# Reshaping a minibinder's interface with a CdiI domain protein

The target was a CdiI immunity protein domain-containing protein from Streptosporangiales, and the starting design was a 66-residue minibinder. All structures and binding outcomes here were computed, not measured.

Target sequence: MYGYKRGNFGITSLANTYFISSWFSHYETGLDLVRERARVQNAGTSQIDLFDAELLDASPLTAEQLGALWWSACDGWYLPSAEGHDGRGWMRAIAEIMRPPVEEAGLDVVVPEGVIDRRPDVAERVTSAVRRFSITRNFHVDPVSEEYLRRALLDLVECGLPELAFRFLLVCAVSHFMPVDQAFIDEMGETAGLFGYEPIFVNRLTFLLPADDTGPANRA

Starting binder: MTKEELEEFLKKAKEYLKELEEIIHSPEFIELNNNPDNDDEVEEIIYEYHALRQLLIENGFDIDED

Backbone model:
């Protein structure tokens, strides 16, 4: 459970903040970006990245499902297989890079027991949200199957990782311009509350509301 | 807003998007991001980046133009 007053953190923020901000203008390889993050960010931030990556690596999701989640989360800007990593290998590489600064700070490097979350009400709320996921915008190169991505998100819930599924759902919704209404955003705010997050956690979904009929796209 | 006015607005938005990208990768942003007291400022920068990015993409603007 993360208590940040942020709209994203952990591996979904790595993908949806740093890899989509024209990462190749700043780094030669995806690993170079990850190494720089590990060098400059707080060890607590690296611990979240480490735990996310280890949970995904240990999960029953296939390397292909992990790759699809990453590909959608980074808005199609970085495909690890272009640098020789399948989705599982990519999770392992992130974890290997993030672990030393966590250790050096004296923080725990082992994912706590009990992080697996099988509360039926949580699973039901996140599953309901995932089933409504849809793709409006897709990538020109290597487009993602909506059903495949939805299946990967559901598999995360079913293996006891509904919090990760929720974070991936939110960034995938943003990447793919999922149509939403205010009722859905309000519901996602309540769902975020089940994980102890503040309402700001879902504020990015407001970008997905219908544009004003009297003006151009008004998302800025 | 006329079509010409929209296009000029979107070109300025693309310039601002590039500035936000430079900020996100800057040492100054790293210091902001590392201090929880700055969470509101950090979130506002990231929020604005995504808003501009989505606006440009929805209007067919090539944000990866090189």
């Amino acid at each position: 459970m993360y208590g940040y007053k942020r709209g994203n953190f952990g591996i979904t923020s790595l993908a949806n903040t740093y890899f989509i901000s024209s990462w190749f203008s700043h780094y030669e390889t995806g690993l170079d970006l990850v190494r720089e993050r590990a060098r400059v960010q707080n060890a607590g931030t690296s611990q979240i990245d480490l735990f996310d990556a280890e949970l995904l690596d240990a999960s029953p999701l296939t390397a292909e499902q992990l790759g699809a989640l990453w590909w959608s989360a980074c808005d199609g800007w970085y495909l690890p297989s272009a640098e020789g990593h399948d989705g599982r290998g990519w999770m392992r590489a992130i974890a290997e890079i993030m672990r030393p600064p966590v250790e050096e700070a004296g923080l725990d490097v082992v994912v706590p027991e009990g992080v697996i979350d099988r509360r039926p009400d949580v699973a039901e709320r996140v599953t309901s949200a995932v089933r409504r996921f849809s793709i409006t915008r897709n990538f020109h190169v290597d487009p993602v199957s909506e059903e495949y991505l939805r299946r990967a998100l559901l598999d995360l819930v079913e293996c006891g990782l509904p919090e990760l599924a929720f974070r991936f759902l939110l960034v995938c919704a943003v990447s793919h311009f999922m149509p939403v209404d205010q009722a859905f955003i309000d519901e996602m705010g309540e769902t975020a509350g089940l994980f102890g997050y503040e309402p700001i956690f879902v504020n990015r979904l407001t970008f997905l509301l219908p544009a004003d009929d009297t003006g151009p796209a008004n998302r800025a | 807003m006329t079509k010409e006015e929209l296009e000029e607005f979107l070109k300025k938005a693309k310039e601002y998007l590039k500035e936000l990208e430079e900020i996100i990768h800057s040492p100054e942003f790293i210091e902001l991001n590392n201090n929880p007291d700055n969470d509101d400022e950090v979130e506002e920068i990231i929020y604005e980046y995504h808003a501009l990015r989505q606006l440009l993409i929805e209007n067919g603007f090539d944000i990866d133009e090189d």

The binder sat on the target through three helices. Helix 1 lay against target Y18, S21, S22 and H26, while helix 2 reached target V40 through N42. Helix 3 ran from target R6, past R204 and F207, to D75, W77 and F177. Each design below made replacements in the current lead, initially this starting binder.

## Design 1: D39->W and V42->N

Binder D39 and V42, early in helix 3, both leaned on target R6, with D39 forming a salt bridge. The variant's predicted binding fell far short of the current lead's. No reliable pose emerged, but losing both charge pairing and nonpolar packing around the arginine plausibly contributed.

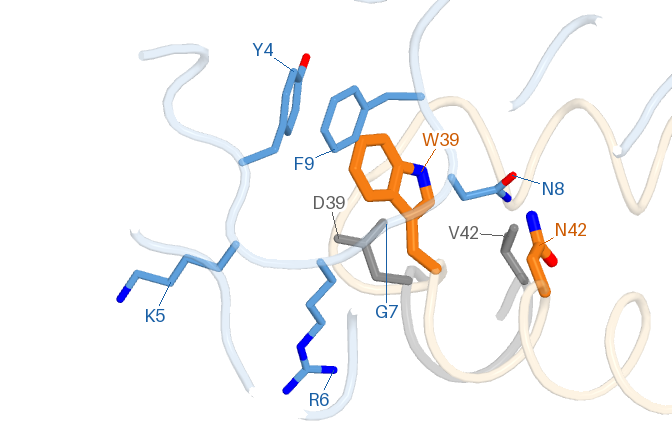
D39->W and V42->N near target R6, with old side chains gray, new ones orange and target residues blue. The close-ups each come from a single predicted structure, whose polar contacts are dashed; the text goes by what most predictions agree on, which may be fewer bonds.

## Design 2: I30->S and E43->P

Binder I30 in helix 2 touched target V40; binder E43 in helix 3 contacted target R6, I200 and the G7 backbone. The replacements greatly destabilized the modelled complex, leaving its geometry uncertain. Serine offers little hydrophobic surface, and proline probably disrupted the helix.

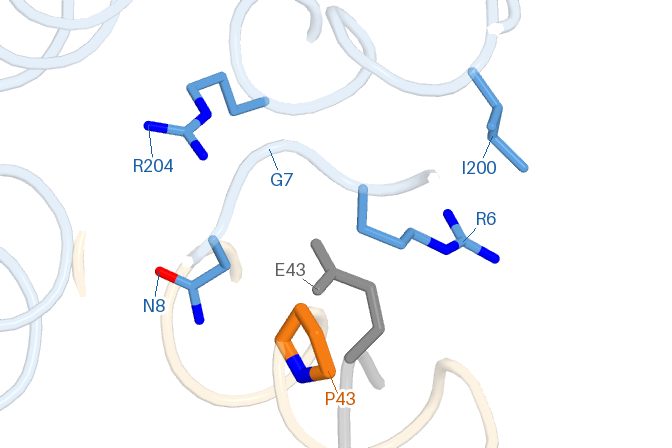
E43->P beside target R6, G7 and I200.

## Design 3: E43->Q and A51->F

Binder E43 lay against target R6, and the small binder A51 fitted against target F207. This change seemed to hurt predicted binding. Without a dependable pose, lost charge and crowding by phenylalanine both remained possible explanations.

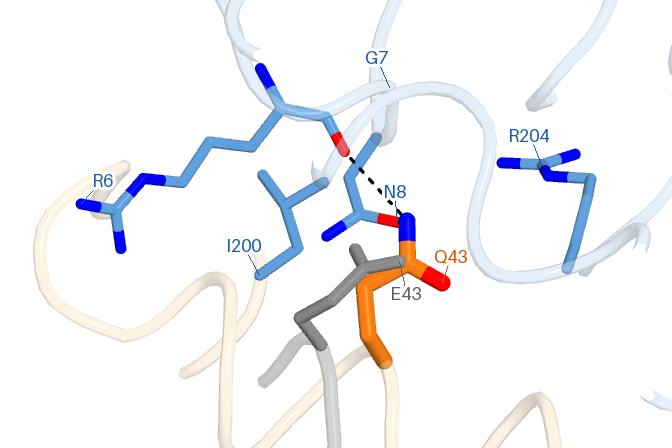
E43->Q near target R6, I200 and R204.

## Design 4: H50->D and Q54->Y

In helix 3, binder H50 nestled among target N16, I20, R204 and F207, while binder Q54 touched target F177 and hydrogen-bonded to the F207 backbone. With these replacements, the binder was predicted to trail the current lead badly. Its placement was unresolved; this interface may have failed to compensate for a partly buried carboxylate.

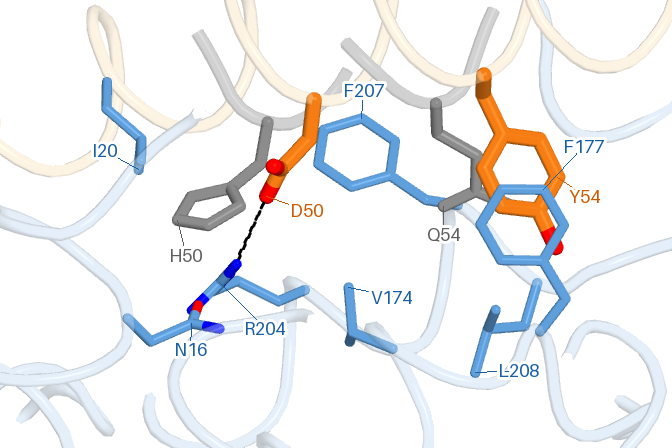
H50->D and Q54->Y among target N16, F177, R204 and F207.

## Design 5: E21->P and I24->F

In helix 1, binder E21 hydrogen-bonded to target S22, and binder I24 rested on target Y18. Following the replacements, the computed complex was less stable. The proline touched only target S21, the phenylalanine met target T17 and I20, and binder H25 exchanged its hydrogen bonds to target S21 for one to the Y18 backbone. Helix 1 had probably resettled less favorably.

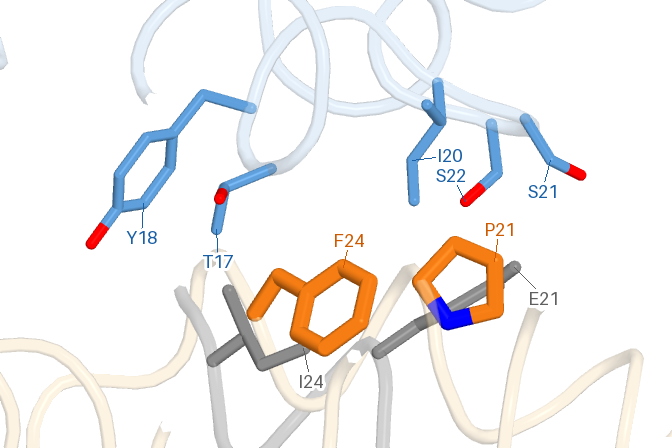
E21->P and I24->F against target T17, Y18, I20 and S21.

## Design 6: N34->R and R53->P

Binder N34 hydrogen-bonded to the target backbone at V40 and N42, and binder R53 paired with target D75. This variant was expected to bind far less avidly than the current lead. No convincing arrangement appeared; proline could not supply the salt bridge and likely distorted helix 3.

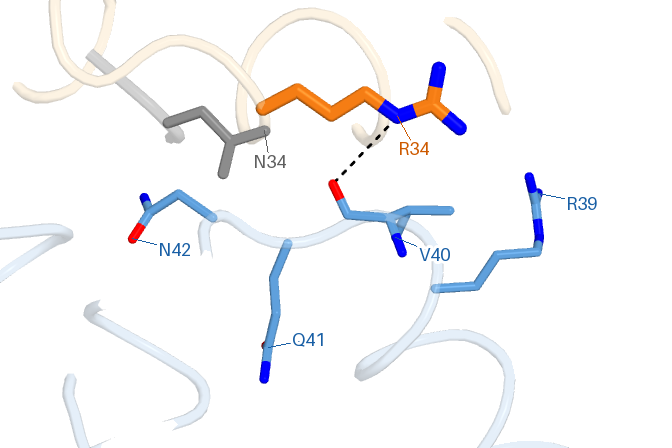
N34->R beside target V40, Q41 and N42.

## Design 7: N34->D and D64->W

Binder N34 lay against target Q41 and N42, while binder D64, in the terminal loop, only grazed target W77. The variant's predicted binding far surpassed the current lead's, and both replacements were carried forward.

The aspartate kept a hydrogen bond to the target N42 backbone and added one to T45. The tryptophan lay against target W77 and R137, where a broad ring could offer aromatic and cation–π interactions. Either replacement, or both, could explain the gain.

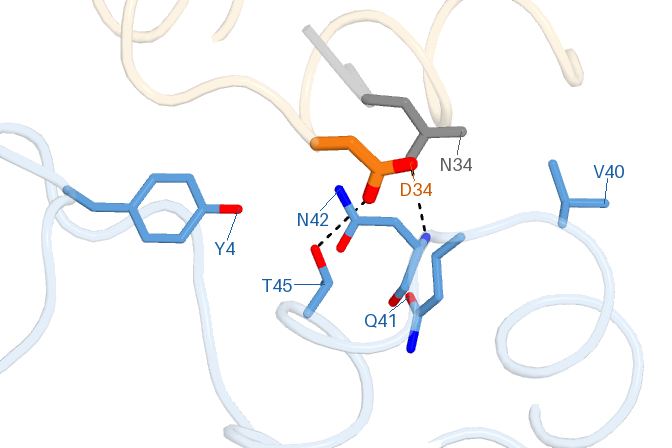
N34->D with target Q41, N42 and T45.

## Design 8: D34->L and H50->M

Binder D34 now hydrogen-bonded to target N42 and T45, and binder H50 to target N16. The replacements sharply destabilized the predicted complex, and no trustworthy pose remained. Neither nonpolar side chain could reproduce those hydrogen bonds, a likely source of the loss.

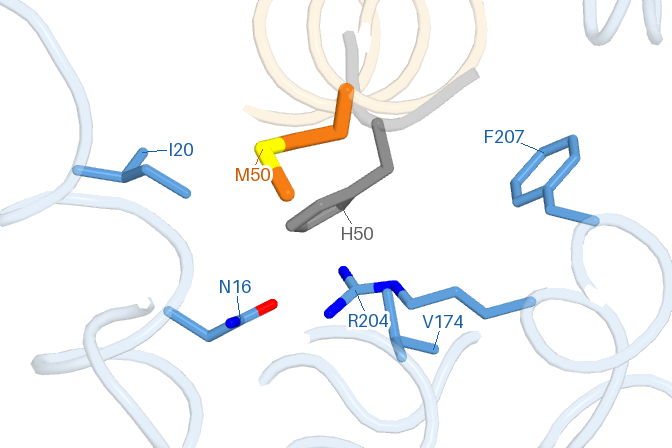
H50->M among target N16, I20, V174 and F207.

## Design 9: E43->H and R53->K

Binder E43 and R53 formed salt bridges with target R204 and D75, respectively. The change appeared to hurt computed binding severely. Histidine hydrogen-bonded to target R6 but lacked the R204 bridge; lysine retained the bridge to target D75 but lost packing against I20. Both charge pairing and side-chain shape may have mattered.

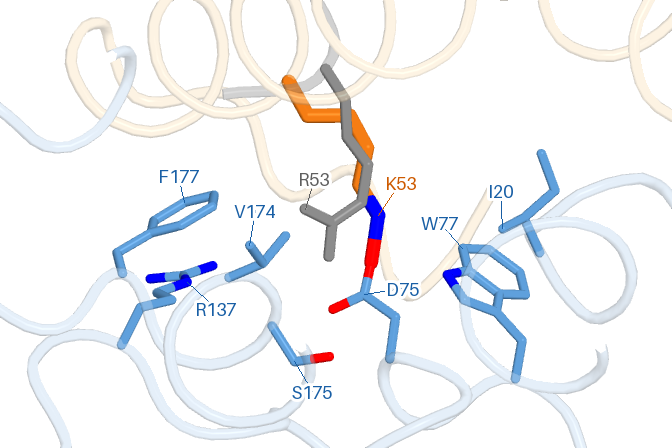
R53->K near target I20, D75 and R137.

## Design 10: E43->Y and I46->E

Binder E43 paired with target R204, and binder I46, one turn along, touched target N8, T17 and R204. With these replacements, the binder fell well behind the current lead in predicted binding. It could not be placed reliably. Moving the acid along the helix probably sacrificed both the original salt bridge and hydrophobic packing.

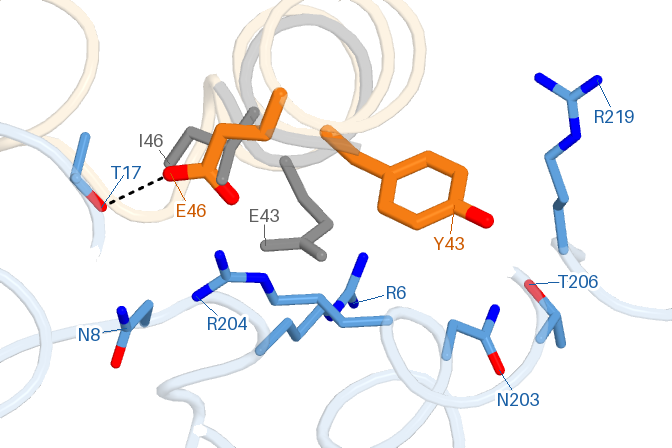
E43->Y and I46->E around target N8, T17 and R204.

## Design 11: E21->N and W64->V

Binder E21 hydrogen-bonded to target S22, and binder W64 covered target W77 and R137. Afterward, the modelled complex was much less stable, with no well-defined pose. Both side chains had shortened, so lost reach and aromatic surface were plausible causes.

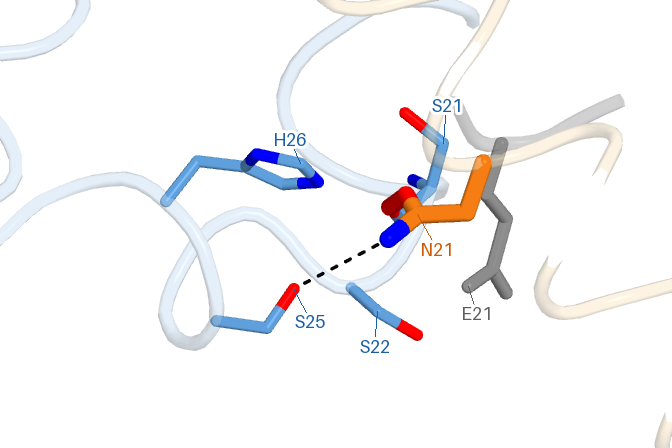
E21->N beside target S21 and S22.

## Design 12: E21->R and Y49->E

Binder E21 and Y49 converged on target S21 from helices 1 and 3. The variant was expected to bind much more weakly than the current lead. Its contacts were uncertain, so the effects of reversing a charge and exchanging a ring for an acid could not be traced.

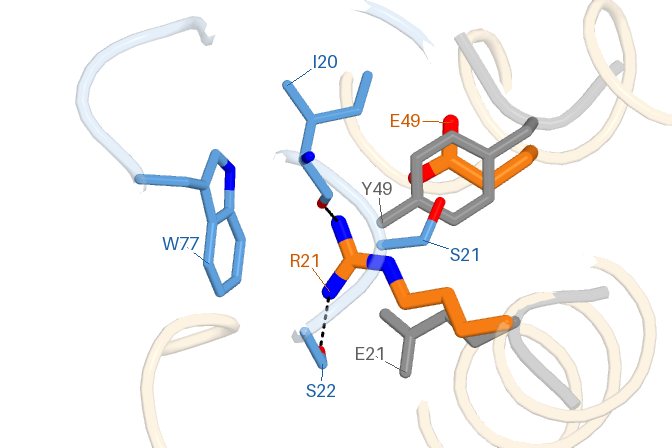
E21->R and Y49->E near target I20, S21 and S22.

## Design 13: F29->M and H50->Y

Binder F29 in helix 2 rested on target Y18, and binder H50 sat among target N16, I20, V174 and F207. Predicted binding dropped far below the current lead's. No pose was credible, though tyrosine may have been too long for the site and methionine a poorer partner for the ring.

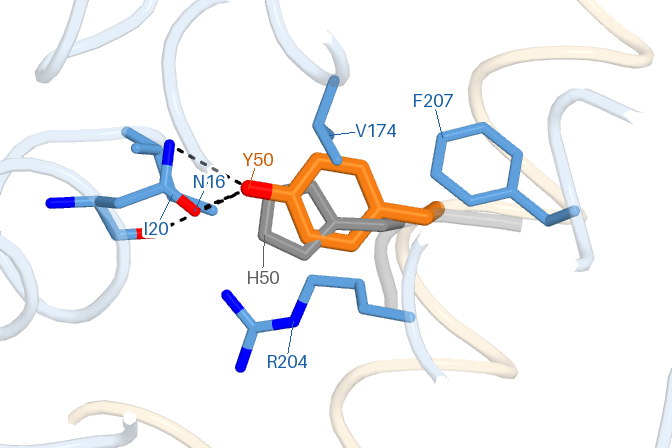
H50->Y among target N16, V174 and F207.

## Design 14: N33->Q and I63->Y

Binder N33 hydrogen-bonded to the target N8 backbone, and binder I63 in the terminal loop touched target W77. The pair destabilized the computed complex. Glutamine added hydrogen bonds to target Y18 and R37, but tyrosine found no lasting contact, and binder H25 lost hydrogen bonds to the target backbone. The losses apparently outweighed the additions.

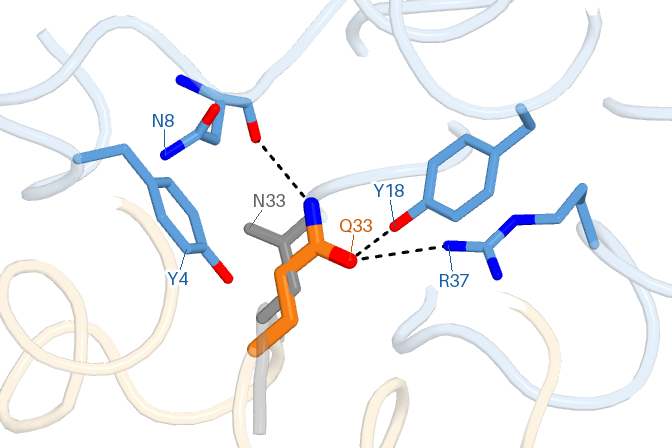
N33->Q with target N8, Y18 and R37.

## Design 15: H25->M and Y47->E

Binder H25 hydrogen-bonded to the target backbone at Y18 and S21; binder Y47 contacted target R204, T206, F207 and R219. The change seemed to help predicted binding, and both replacements joined the current lead.

Methionine settled among target I20, W23, H26 and Y27, a largely aromatic patch that plausibly suited a flexible, nonpolar chain. Glutamate hydrogen-bonded to the target F207 backbone and may have complemented nearby arginines. Their contributions were not separated.

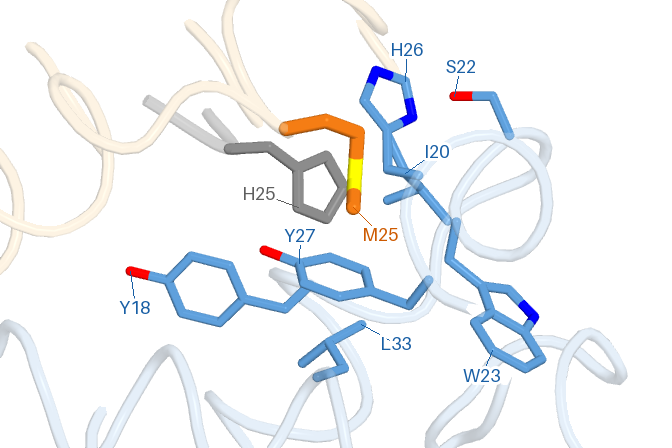
H25->M among target I20, W23, H26 and Y27.

## Design 16: H50->D and Q54->Y

The pair from design 4 returned on the updated lead, where binder H50 contacted target N16, V174 and F207, and binder Q54 touched target F177 and F207. With both in place, predicted binding roughly matched that of the current lead, which was retained.

Aspartate formed a salt bridge with target R204 while binder E43 lost its own, perhaps an even trade. Tyrosine kept both phenylalanine contacts. The intervening replacements had apparently changed what the interface could tolerate.

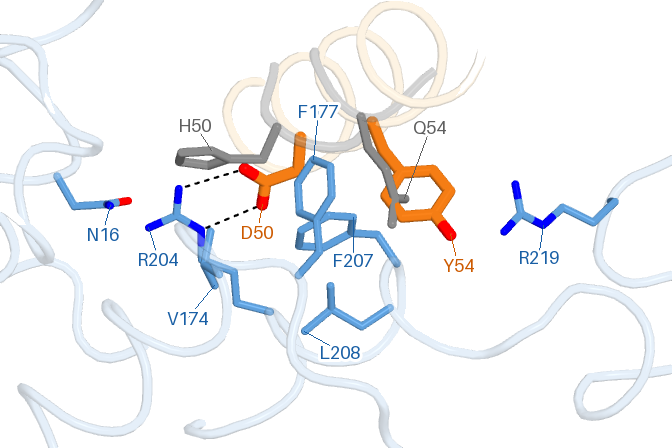
H50->D and Q54->Y near target F177, R204 and F207.

## Design 17: I30->V and E43->Q

Binder I30 lay against target Y18, E36 and V40, while binder E43 engaged target R204 and the N8 backbone. Following the replacements, the predicted complex was less stable. Valine still reached target Y18 and V40, but glutamine touched only target I200, and binder D40 lost its salt bridge to target R6. Weaker charge pairing seemed the likely cause, although valine could have contributed.

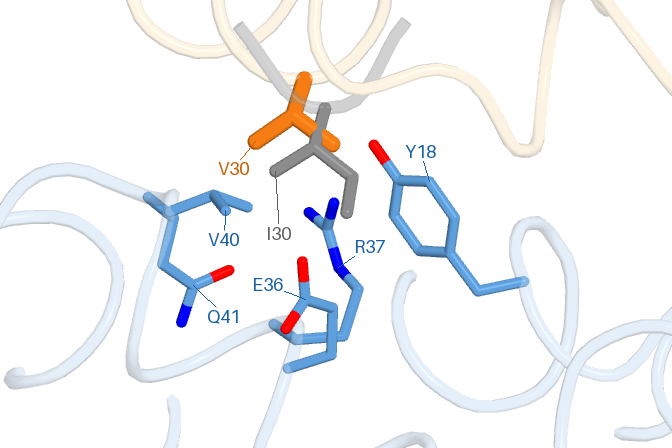
I30->V beside target Y18, R37 and V40.

## What this target wants from a binder

Design 15 was the overall best, carrying H25->M, N34->D, Y47->E and D64->W. It had a confidently modelled interface and far better predicted binding than the start.

Final binder: MTKEELEEFLKKAKEYLKELEEIIMSPEFIELNDNPDNDDEVEEIIEEYHALRQLLIENGFDIWED

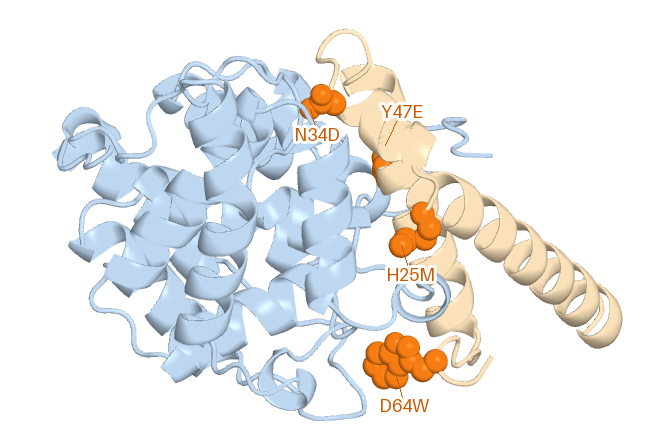
The final complex, with the target pale blue, the binder pale orange and side chains differing from the start as orange spheres.

The predictions favored nonpolar contacts on either flank: methionine at binder position 25 against target W23 and Y27, and isoleucine 63 with tryptophan 64 against target W77. They also favored hydrogen-bonding acids, with binder D34 facing target N42 and T45, and binder E47 facing the target F207 backbone. Because the gains came in pairs, no replacement earned individual credit.

Along helix 3, the favored pattern was charge complementarity: binder D39, D40 and E43 opposite target K5, R6 and R204, and binder R53 opposite target D75, with binder I46 supplying hydrophobic packing. Every design that replaced binder E21, I30, E43 or R53 fared worse, always alongside another change. Binder position 50 appeared to suit a compact polar residue, with aspartate tolerated only in the later background.

The predictions argued against helical prolines, removing acids from the target's basic patch, and giving up packing on target W77.